A phenylalanine on a surface helix was the most distinctive residue of this site on PTS Man IIA from Lactobacillus, and the binder was a 115-residue nanobody modelled against it. All structures and binding effects described here were computed, and none was measured.

Target sequence: MYNIVIASHGPFAEAMKNSVKLFFPDERKITTVSIGEKGLTSFQTDLDKIFNSIEGQSTLFLVDLSYGTPFNEIAKRIFLVKNDSDIIAGANMPTLIEAINMRNQGYSLQEVIPRLMNISKLQTYSEKLKKIQNNPEDE

Starting nanobody: EVQLVESGGGLVQAGESLRLSCAASGSTSGIFIMGWYRQPPGKQREGVAAIIVNGVLFYAESVKGRFAISKANAKNTVYLQMNSLRPEDTAVYYCKVHRLARAYWGQGTQVTVSS

A model of the two together, with the target as the first chain:
């Protein structure tokens, strides 16, 4: 059972956690950390507390952006721990919901990452219409 | 799976330099951190230096200004240039990579720095 940590610039991480409670009101092991006006040192302190609390446990990190302070600070700390961990950047509500679903079904972190990469893709209505139009017409 | 092959260790005198290399092979797509740990005699392993996929570097305080990490992207190879070596740098040096939520370790290469 892996932990989920959501990290962001500003309140995005907390908003995602609060929003997902509509679907999973009793869900645990979802932690948020944000870099904001208090700056880098405050963020680093909060992140160090999180890494101490998740010691010995596999952890999935969801971050807002590929290039940013949350990503870089988490990656440095992942290198320094023995746990299996990974980072998904550009995380969104479908990513978070599926991560919770798969965790509740007992999937390992290695099993979850490929499925999350697929579910997080944006899809246009035009692409769905192409799939419908390619179906056989016999009836 | 990832296979890691380290090289470049050896015996040197204090003040000299060594360059370690670690070549990653196998399923290398998705490696997002490559770097080095070391284990001094009678001590626990400690992180030395790492390079993140976006080029960001970090170093342990004890090696800043003396060690430099770099990566040859086309070869999936990470290097550790160790300058101004001191006897306290004596350790087994391990390559470590993270790929798809999993950490992989090399077998280690001995670095011995004599007075």
């Amino acid at each position: 059972m892996y932990n989920i940590v959501i990290a962001s610039h500003g309140p995005f991480a907390e908003a995602m956690k609060n929003s997902v409670k509509l679907f999973f009101p009793d869900e645990r092991k979802i932690t948020t950390v944000s870099i904001g006006e208090k700056g880098l040192t405050s963020f680093q302190t909060d992140l160090d507390k999180i890494f101490n609390s998740i010691e010995g446990q596999s952890t999935l990190f969801l971050v807002d952006l590929s290039y940013g302070t949350p990503f870089n600070e988490i990656a440095k700390r992942i290198f320094l721990v023995k746990n299996d961990s990974d980072i998904i950047a550009g995380a969104n509500m479908p990513t978070l919901i599926e991560a919770i679903n798969m965790r509740n079904q007992g999937y390992s972190l290695q099993e979850v990452i490929p499925r999350l990469m697929n579910i997080s893709k944006l899809q246009t209505y035009s692409e769905k219409l192409k799939k419908i139009q390619n179906n056989p017409e016999d009836e | 799976e990832v296979q890691l092959v380290e090289s470049g260790g050896g015996l040197v005198q204090a003040g000299e330099s060594l360059r370690l290399s670690c070549a990653a092979s196998g399923s290398t797509s998705g490696i997002f951190i490559m770097g080095w740990y070391r284990q001094p005699p009678g001590k626990q392993r400690e992180g030395v230096a790492a390079i993140i996929v976006n080029g960001v570097l970090f170093y342990a305080e004890s090696v800043k200004g003396r060690f430099a990490i770099s990566k040859a992207n086309a070869k999936n190879t990470v290097y550790l240039q160790m300058n101004s070596l001191r006897p306290e740098d004596t350790a087994v040096y391990y390559c470590k990579v993270h790929r798809l939520a999993r950490a992989y370790w090399g077998q280690g290469t001995q670095v011995t720095v004599s007075s």

Numbering runs sequentially along each chain, with no antibody scheme. The phenylalanine was the target's F79, which the starting nanobody surrounded with I33, Y37, A50 and K96. The binder's I52, N54 and F58 lay along the same stretch of the target, from Y67 to L80. Its F32 bridged the target's helical I78 and strand residue D86, while its A101 reached S85, D86 and L109.

## Mutant 1: I52L

I52L was predicted to bind more weakly than the starting design. In CDR2, I52 had rested against A75 and K76 of the target helix, and with leucine there the complex could not be modelled reliably. The two side chains are equal in size and similarly hydrophobic, so shape may have mattered: isoleucine branches right next to the backbone, leucine one carbon further out.

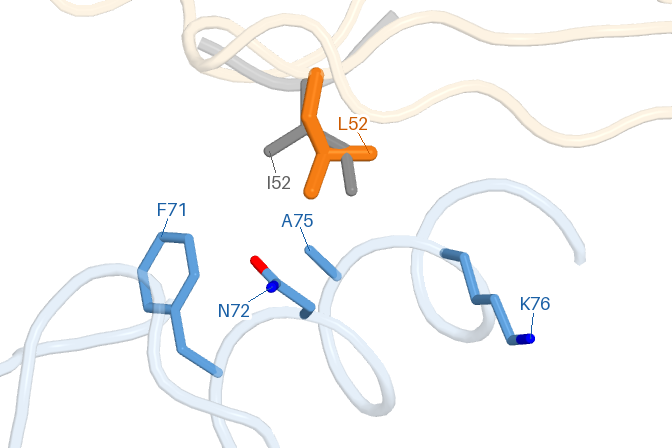
I52L beside target F71, N72, A75 and K76, with the old side chain gray, the new one orange and target residues blue. Only one of the repeated predictions is pictured each time, with dashes for its possible hydrogen bonds; the text follows the consensus of the predictions, so the two can differ.

## Mutant 2: I33V/L100R

I33V/L100R gave a predicted gain and became the running best. In CDR1, I33 had touched the target's A75, I78 and F79, whereas the shorter valine kept only F79. In CDR3, L100 had just grazed the target's D86, Q110 and I113, and R100 now hydrogen-bonded to D86 through its own backbone.

Elsewhere, the binder's F32 reached target I87 and its I52 reached F71 and N72, although N54 left Y67 and A101 lost its backbone bond to S85. Trimming position 33 may have let the neighbors settle closer, but neither substitution could be credited alone.

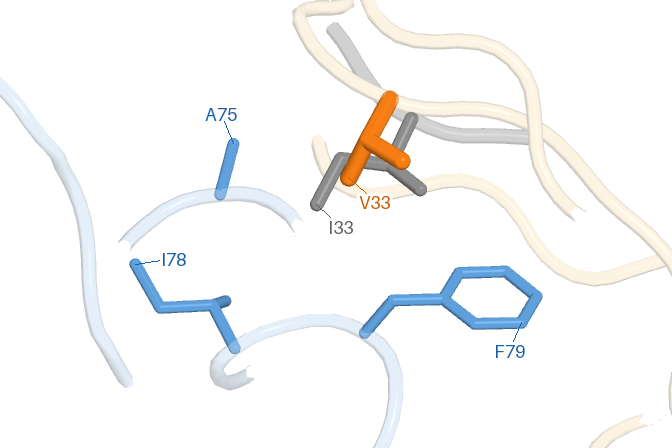
I33V with target residues A75, I78 and F79.

## Mutant 3: H98M

H98M was predicted to bind more tightly and was carried forward. In the running best, this CDR3 histidine had contacted the target's I78 and F79 and hydrogen-bonded to the I78 backbone. Methionine kept only the contact with I78. However, the binder's A101 regained its backbone bond to target S85, and N54 met F71. The histidine's hydrogen bond was evidently dispensable, and replacing its rigid ring may have given the loop more room to settle.

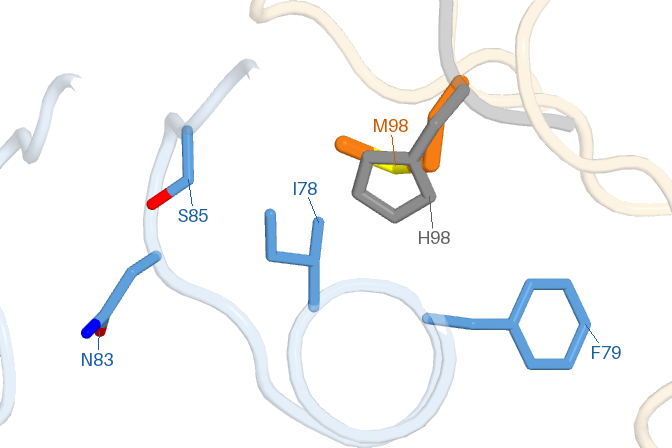
H98M with target residues I78, F79, N83 and S85.

## Mutant 4: L57T/M98N

L57T/M98N brought another predicted gain and took over as the running best. Position 57 in CDR2 made no lasting contact with the target as either leucine or threonine. N98 only brushed the target's I78 and F79, where methionine had sat against I78, and the contacts that N54 and A101 had just gained disappeared again.

The contacts did not explain this result. Both substitutions replaced a hydrophobic side chain with a smaller polar one, which could suit partly exposed positions, but their effects were not separated.

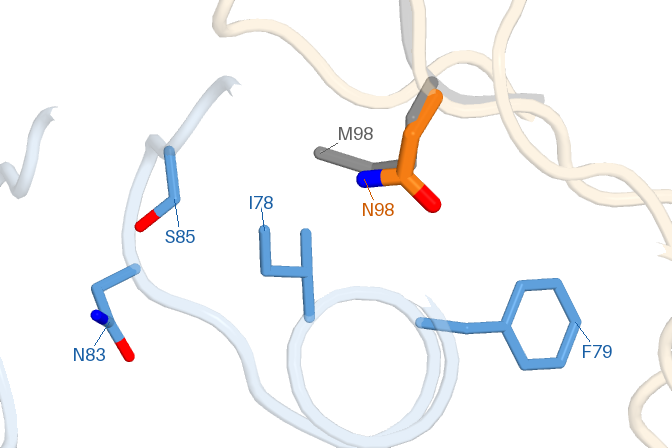
M98N with target residues I78, F79, N83 and S85.

## Mutant 5: F32A/V53Y

For F32A/V53Y, the predicted loss was large, and no dependable binding arrangement emerged. The binder's F32 had spanned the target's I78, D86 and I87, a reach that alanine's methyl group cannot match. V53 in CDR2 had lain against target F71, where a tyrosine would need much more space. A cavity at 32, crowding at 53 or both could have been responsible.

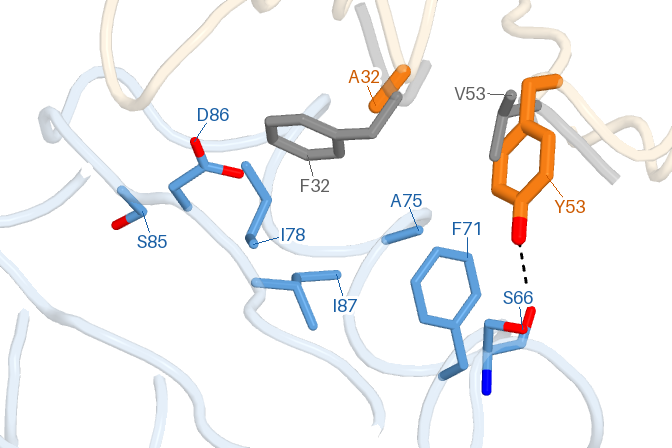
F32A/V53Y with target residues S66, F71, A75, I78, S85, D86 and I87.

## Mutant 6: R99G

With R99G, the nanobody was predicted to bind more tightly, and this mutant became the running best. Arginine and glycine alike made only marginal contact with the target's D86. The differences appeared nearby, where the binder's F32 added target A75 and N98 settled against I78. Glycine allows backbone angles that are difficult for other residues, so it may have helped CDR3 fit the surface while shedding a long side chain that did little at the interface.

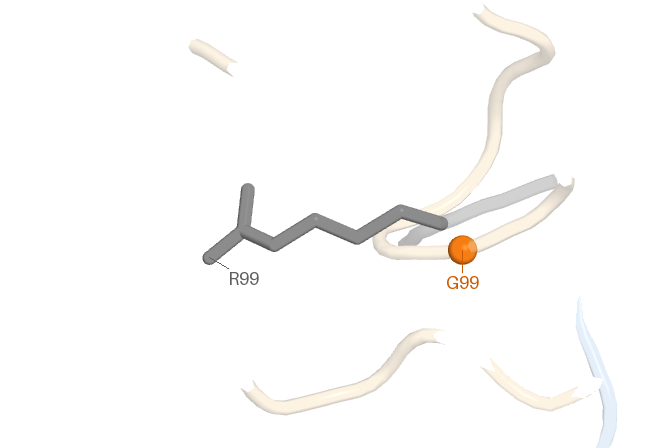
R99G, with no target residue near enough to be drawn.

## Mutant 7: V33I/R100G

V33I/R100G was predicted to bind much more weakly than the running best. The restored I33 touched only target F79, as valine had, and G100 kept the backbone hydrogen bond to D86. The disruption showed up in CDR2: I52 and V53 both lost the target's F71, V53 met Y67 instead, and N54 lost its hydrogen bond to N72.

The extra methyl group at 33 may have displaced CDR2, or consecutive glycines at 99 and 100 may have left CDR3 too floppy.

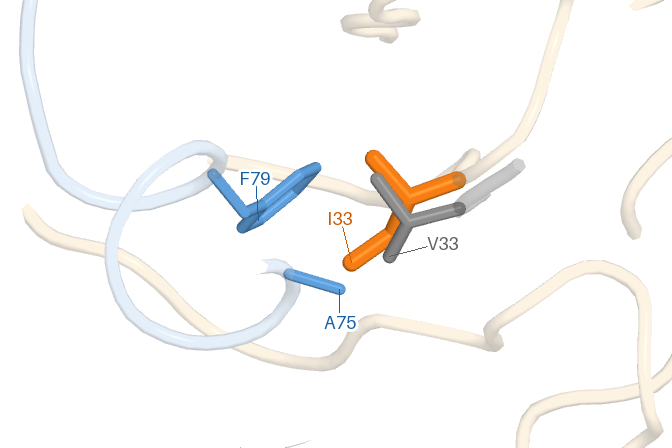
V33I with target residues A75 and F79.

## Mutant 8: A101I

A101I on its own caused a large predicted loss. The CDR3 alanine had nestled against the target's L109 and Q110, with its backbone hydrogen-bonded to D86 and Q110. Isoleucine still touched L109 and Q110, and added contact with D84 and a backbone bond to S85, but gave up the alanine's hydrogen bonds. The binder's F32 and R100 also lost their hold on D86. The bulkier side chain probably pushed the loop out of position, at a cost the new contacts could not repay.

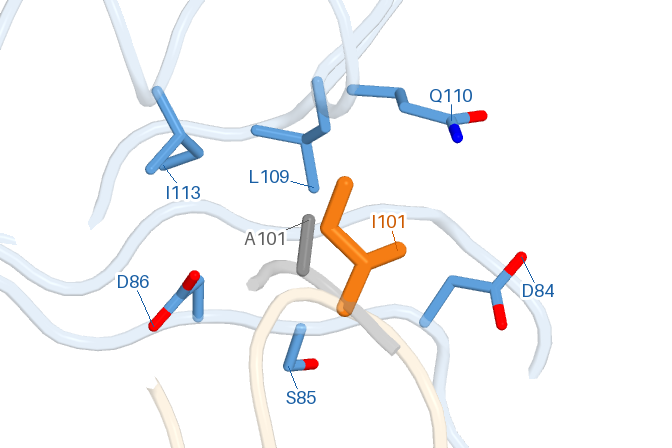
A101I with target residues D84, S85, D86, L109, Q110 and I113.

## Mutant 9: I52M/A101S

Predicted binding was far weaker for I52M/A101S, which could not be placed on the target with confidence. The binder's I52 had covered target F71, N72 and A75, and methionine, like leucine earlier, lacks its branch beside the backbone. Serine at 101 stayed small but added a hydroxyl to a residue that had faced the target's hydrophobic L109. Either change could have been costly.

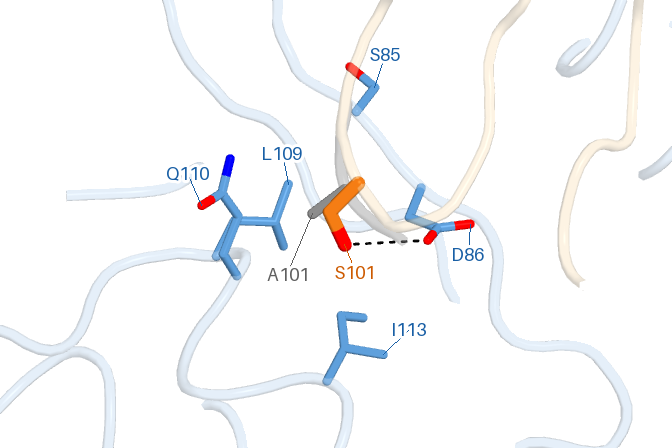
A101S with target residues S85, D86, L109, Q110 and I113.

## Mutant 10: G35D

A large predicted loss followed from G35D, again without a trustworthy model of the complex. G35, at the end of CDR1, had only lightly touched the target's F79, but having no side chain probably left room for that ring. Aspartate would put both bulk and a negative charge into this largely hydrophobic space.

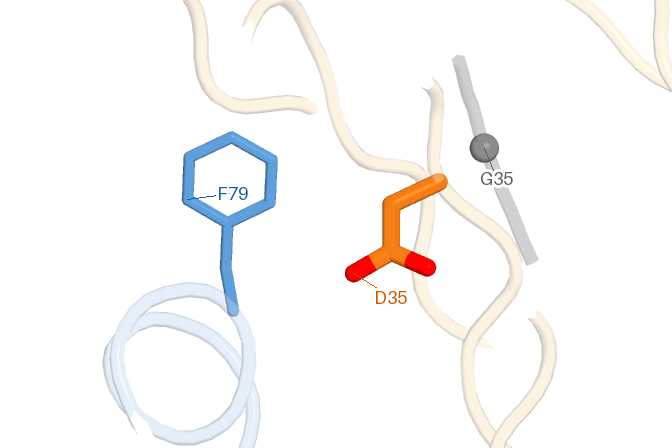
G35D with target residue F79.

## Mutant 11: V53T/R100A

V53T/R100A was predicted to bind more weakly. Threonine has roughly valine's shape but is polar, and it exchanged contact with the target's F71 for a hydrogen bond to Y67. The binder's I52 likewise traded F71 for Y67, and N54 lost its bond to N72. A100 only skimmed target D86 and Q110, without the backbone bond that R100 had made.

As with V33I/R100G, weaker predicted binding accompanied the loss of F71, though both mutants also lacked the arginine.

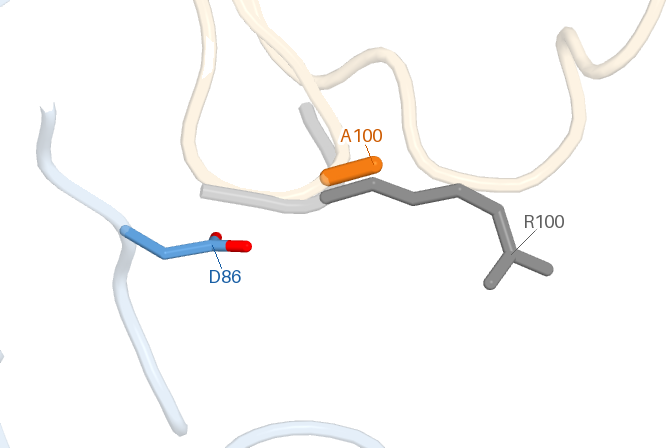
R100A with target residue D86.

## Mutant 12: V53I/G99D

V53I/G99D came out with much weaker predicted binding. Although larger than valine, I53 held no consistent contact with the target, and the binder's I52 also lost F71. D99 lost even the glycine's slight contact with target D86, and R100 no longer hydrogen-bonded there. Aspartate may have restricted the loop or been repelled by D86, but a poor fit at 53 was also plausible.

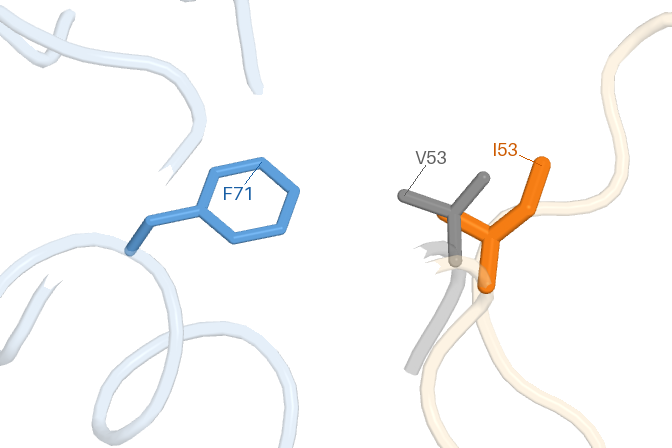
V53I with target residue F71.

## Mutant 13: F32V/I52D

The predicted loss with F32V/I52D was large, and the binding mode was left uncertain. The binder's F32 had stretched across the target's A75, I78, D86 and I87, which valine is probably too short to do. Aspartate at 52 brought a charge where isoleucine had covered F71, N72 and A75. Both substitutions removed hydrophobic surface, and their shares of the loss were unknown.

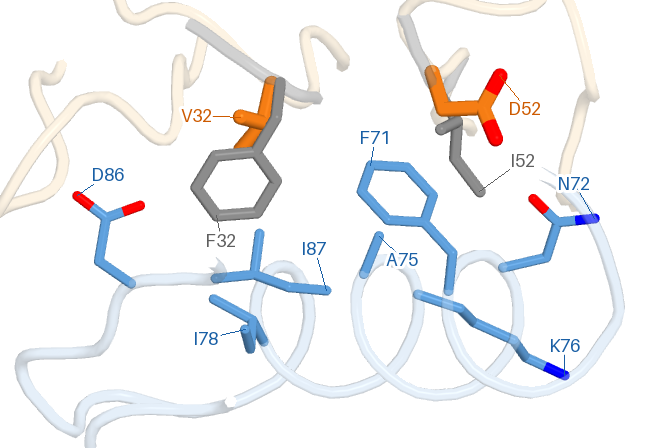
F32V/I52D laid onto the earlier design's pose, with target residues F71, N72, A75, K76, I78, D86 and I87.

## Mutant 14: R100K

R100K left predicted binding essentially unchanged, so the running best kept its arginine. Lysine made the same backbone hydrogen bond to the target's D86. Arginine's guanidinium group therefore seemed unnecessary, and another long, positive side chain served equally well near this acidic residue.

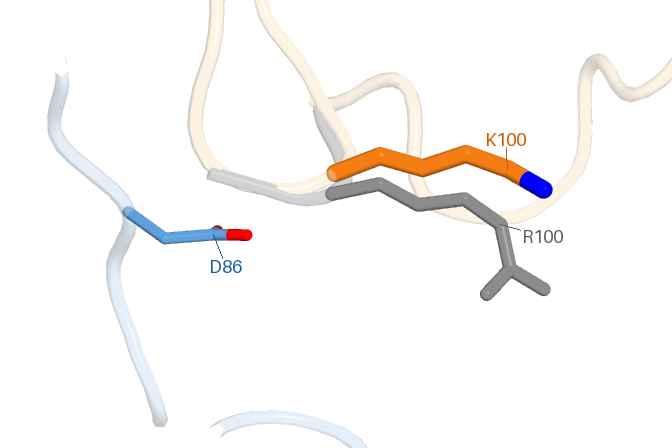
R100K with target residue D86.

## Mutant 15: K96R/G99E

K96R/G99E was predicted to bind far more weakly. In CDR3, K96 had lain against the target's F79 and hydrogen-bonded to the backbone of F79 and V81, a natural role for a positive group at the end of a helix. Arginine kept these interactions and added a bond to the I78 backbone.

E99, however, made no sustained contact, while the binder's F32 lost target A75 and N98 lost I78, the very contacts gained with R99G. That suggested the loss of glycine mattered, although R96 could not be cleared.

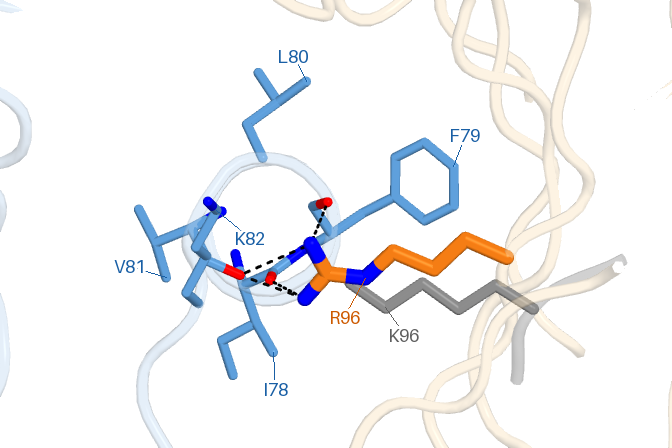
K96R with target residues I78, F79, L80, V81 and K82.

## What the predictions favored

The overall best was mutant 6, carrying I33V/L57T/H98N/R99G/L100R relative to the start. It was predicted to bind far more tightly than the starting nanobody, with a confidently modelled interface.

Final nanobody: EVQLVESGGGLVQAGESLRLSCAASGSTSGIFVMGWYRQPPGKQREGVAAIIVNGVTFYAESVKGRFAISKANAKNTVYLQMNSLRPEDTAVYYCKVNGRARAYWGQGTQVTVSS

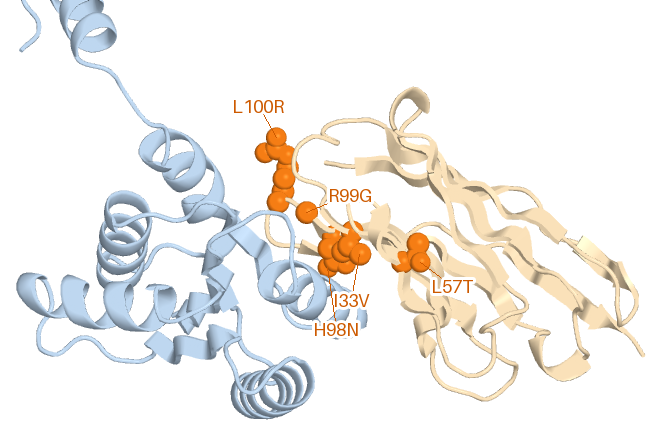
The whole final complex, with the target pale blue, the binder pale orange and side chains that differ from the start as orange spheres.

The predictions favored enclosing the target's F79 with the binder's V33, Y37, A50, F58 and K96, leaving glycine at 35. Y37 and K96 also supplied hydrogen bonds to the target backbone at the helix end. Alongside, the better designs kept a large aromatic at 32, plus the compact, branched I52 and V53 against target F71 and N54 bonded to N72, though support for 32 and 53 came only from paired substitutions.

In CDR3, the predictions favored asparagine at 98, glycine at 99, arginine or lysine at 100 and alanine at 101, with the backbone bonding to the target's D86 and Q110. They argued against bulk at 101, aspartate at 35 and even leucine at 52, and less directly against shrinking F32 or putting an acidic residue at 99. An added hydrogen bond did not rescue predicted binding in mutants that lost the fit around the target's F71, I78 or D86.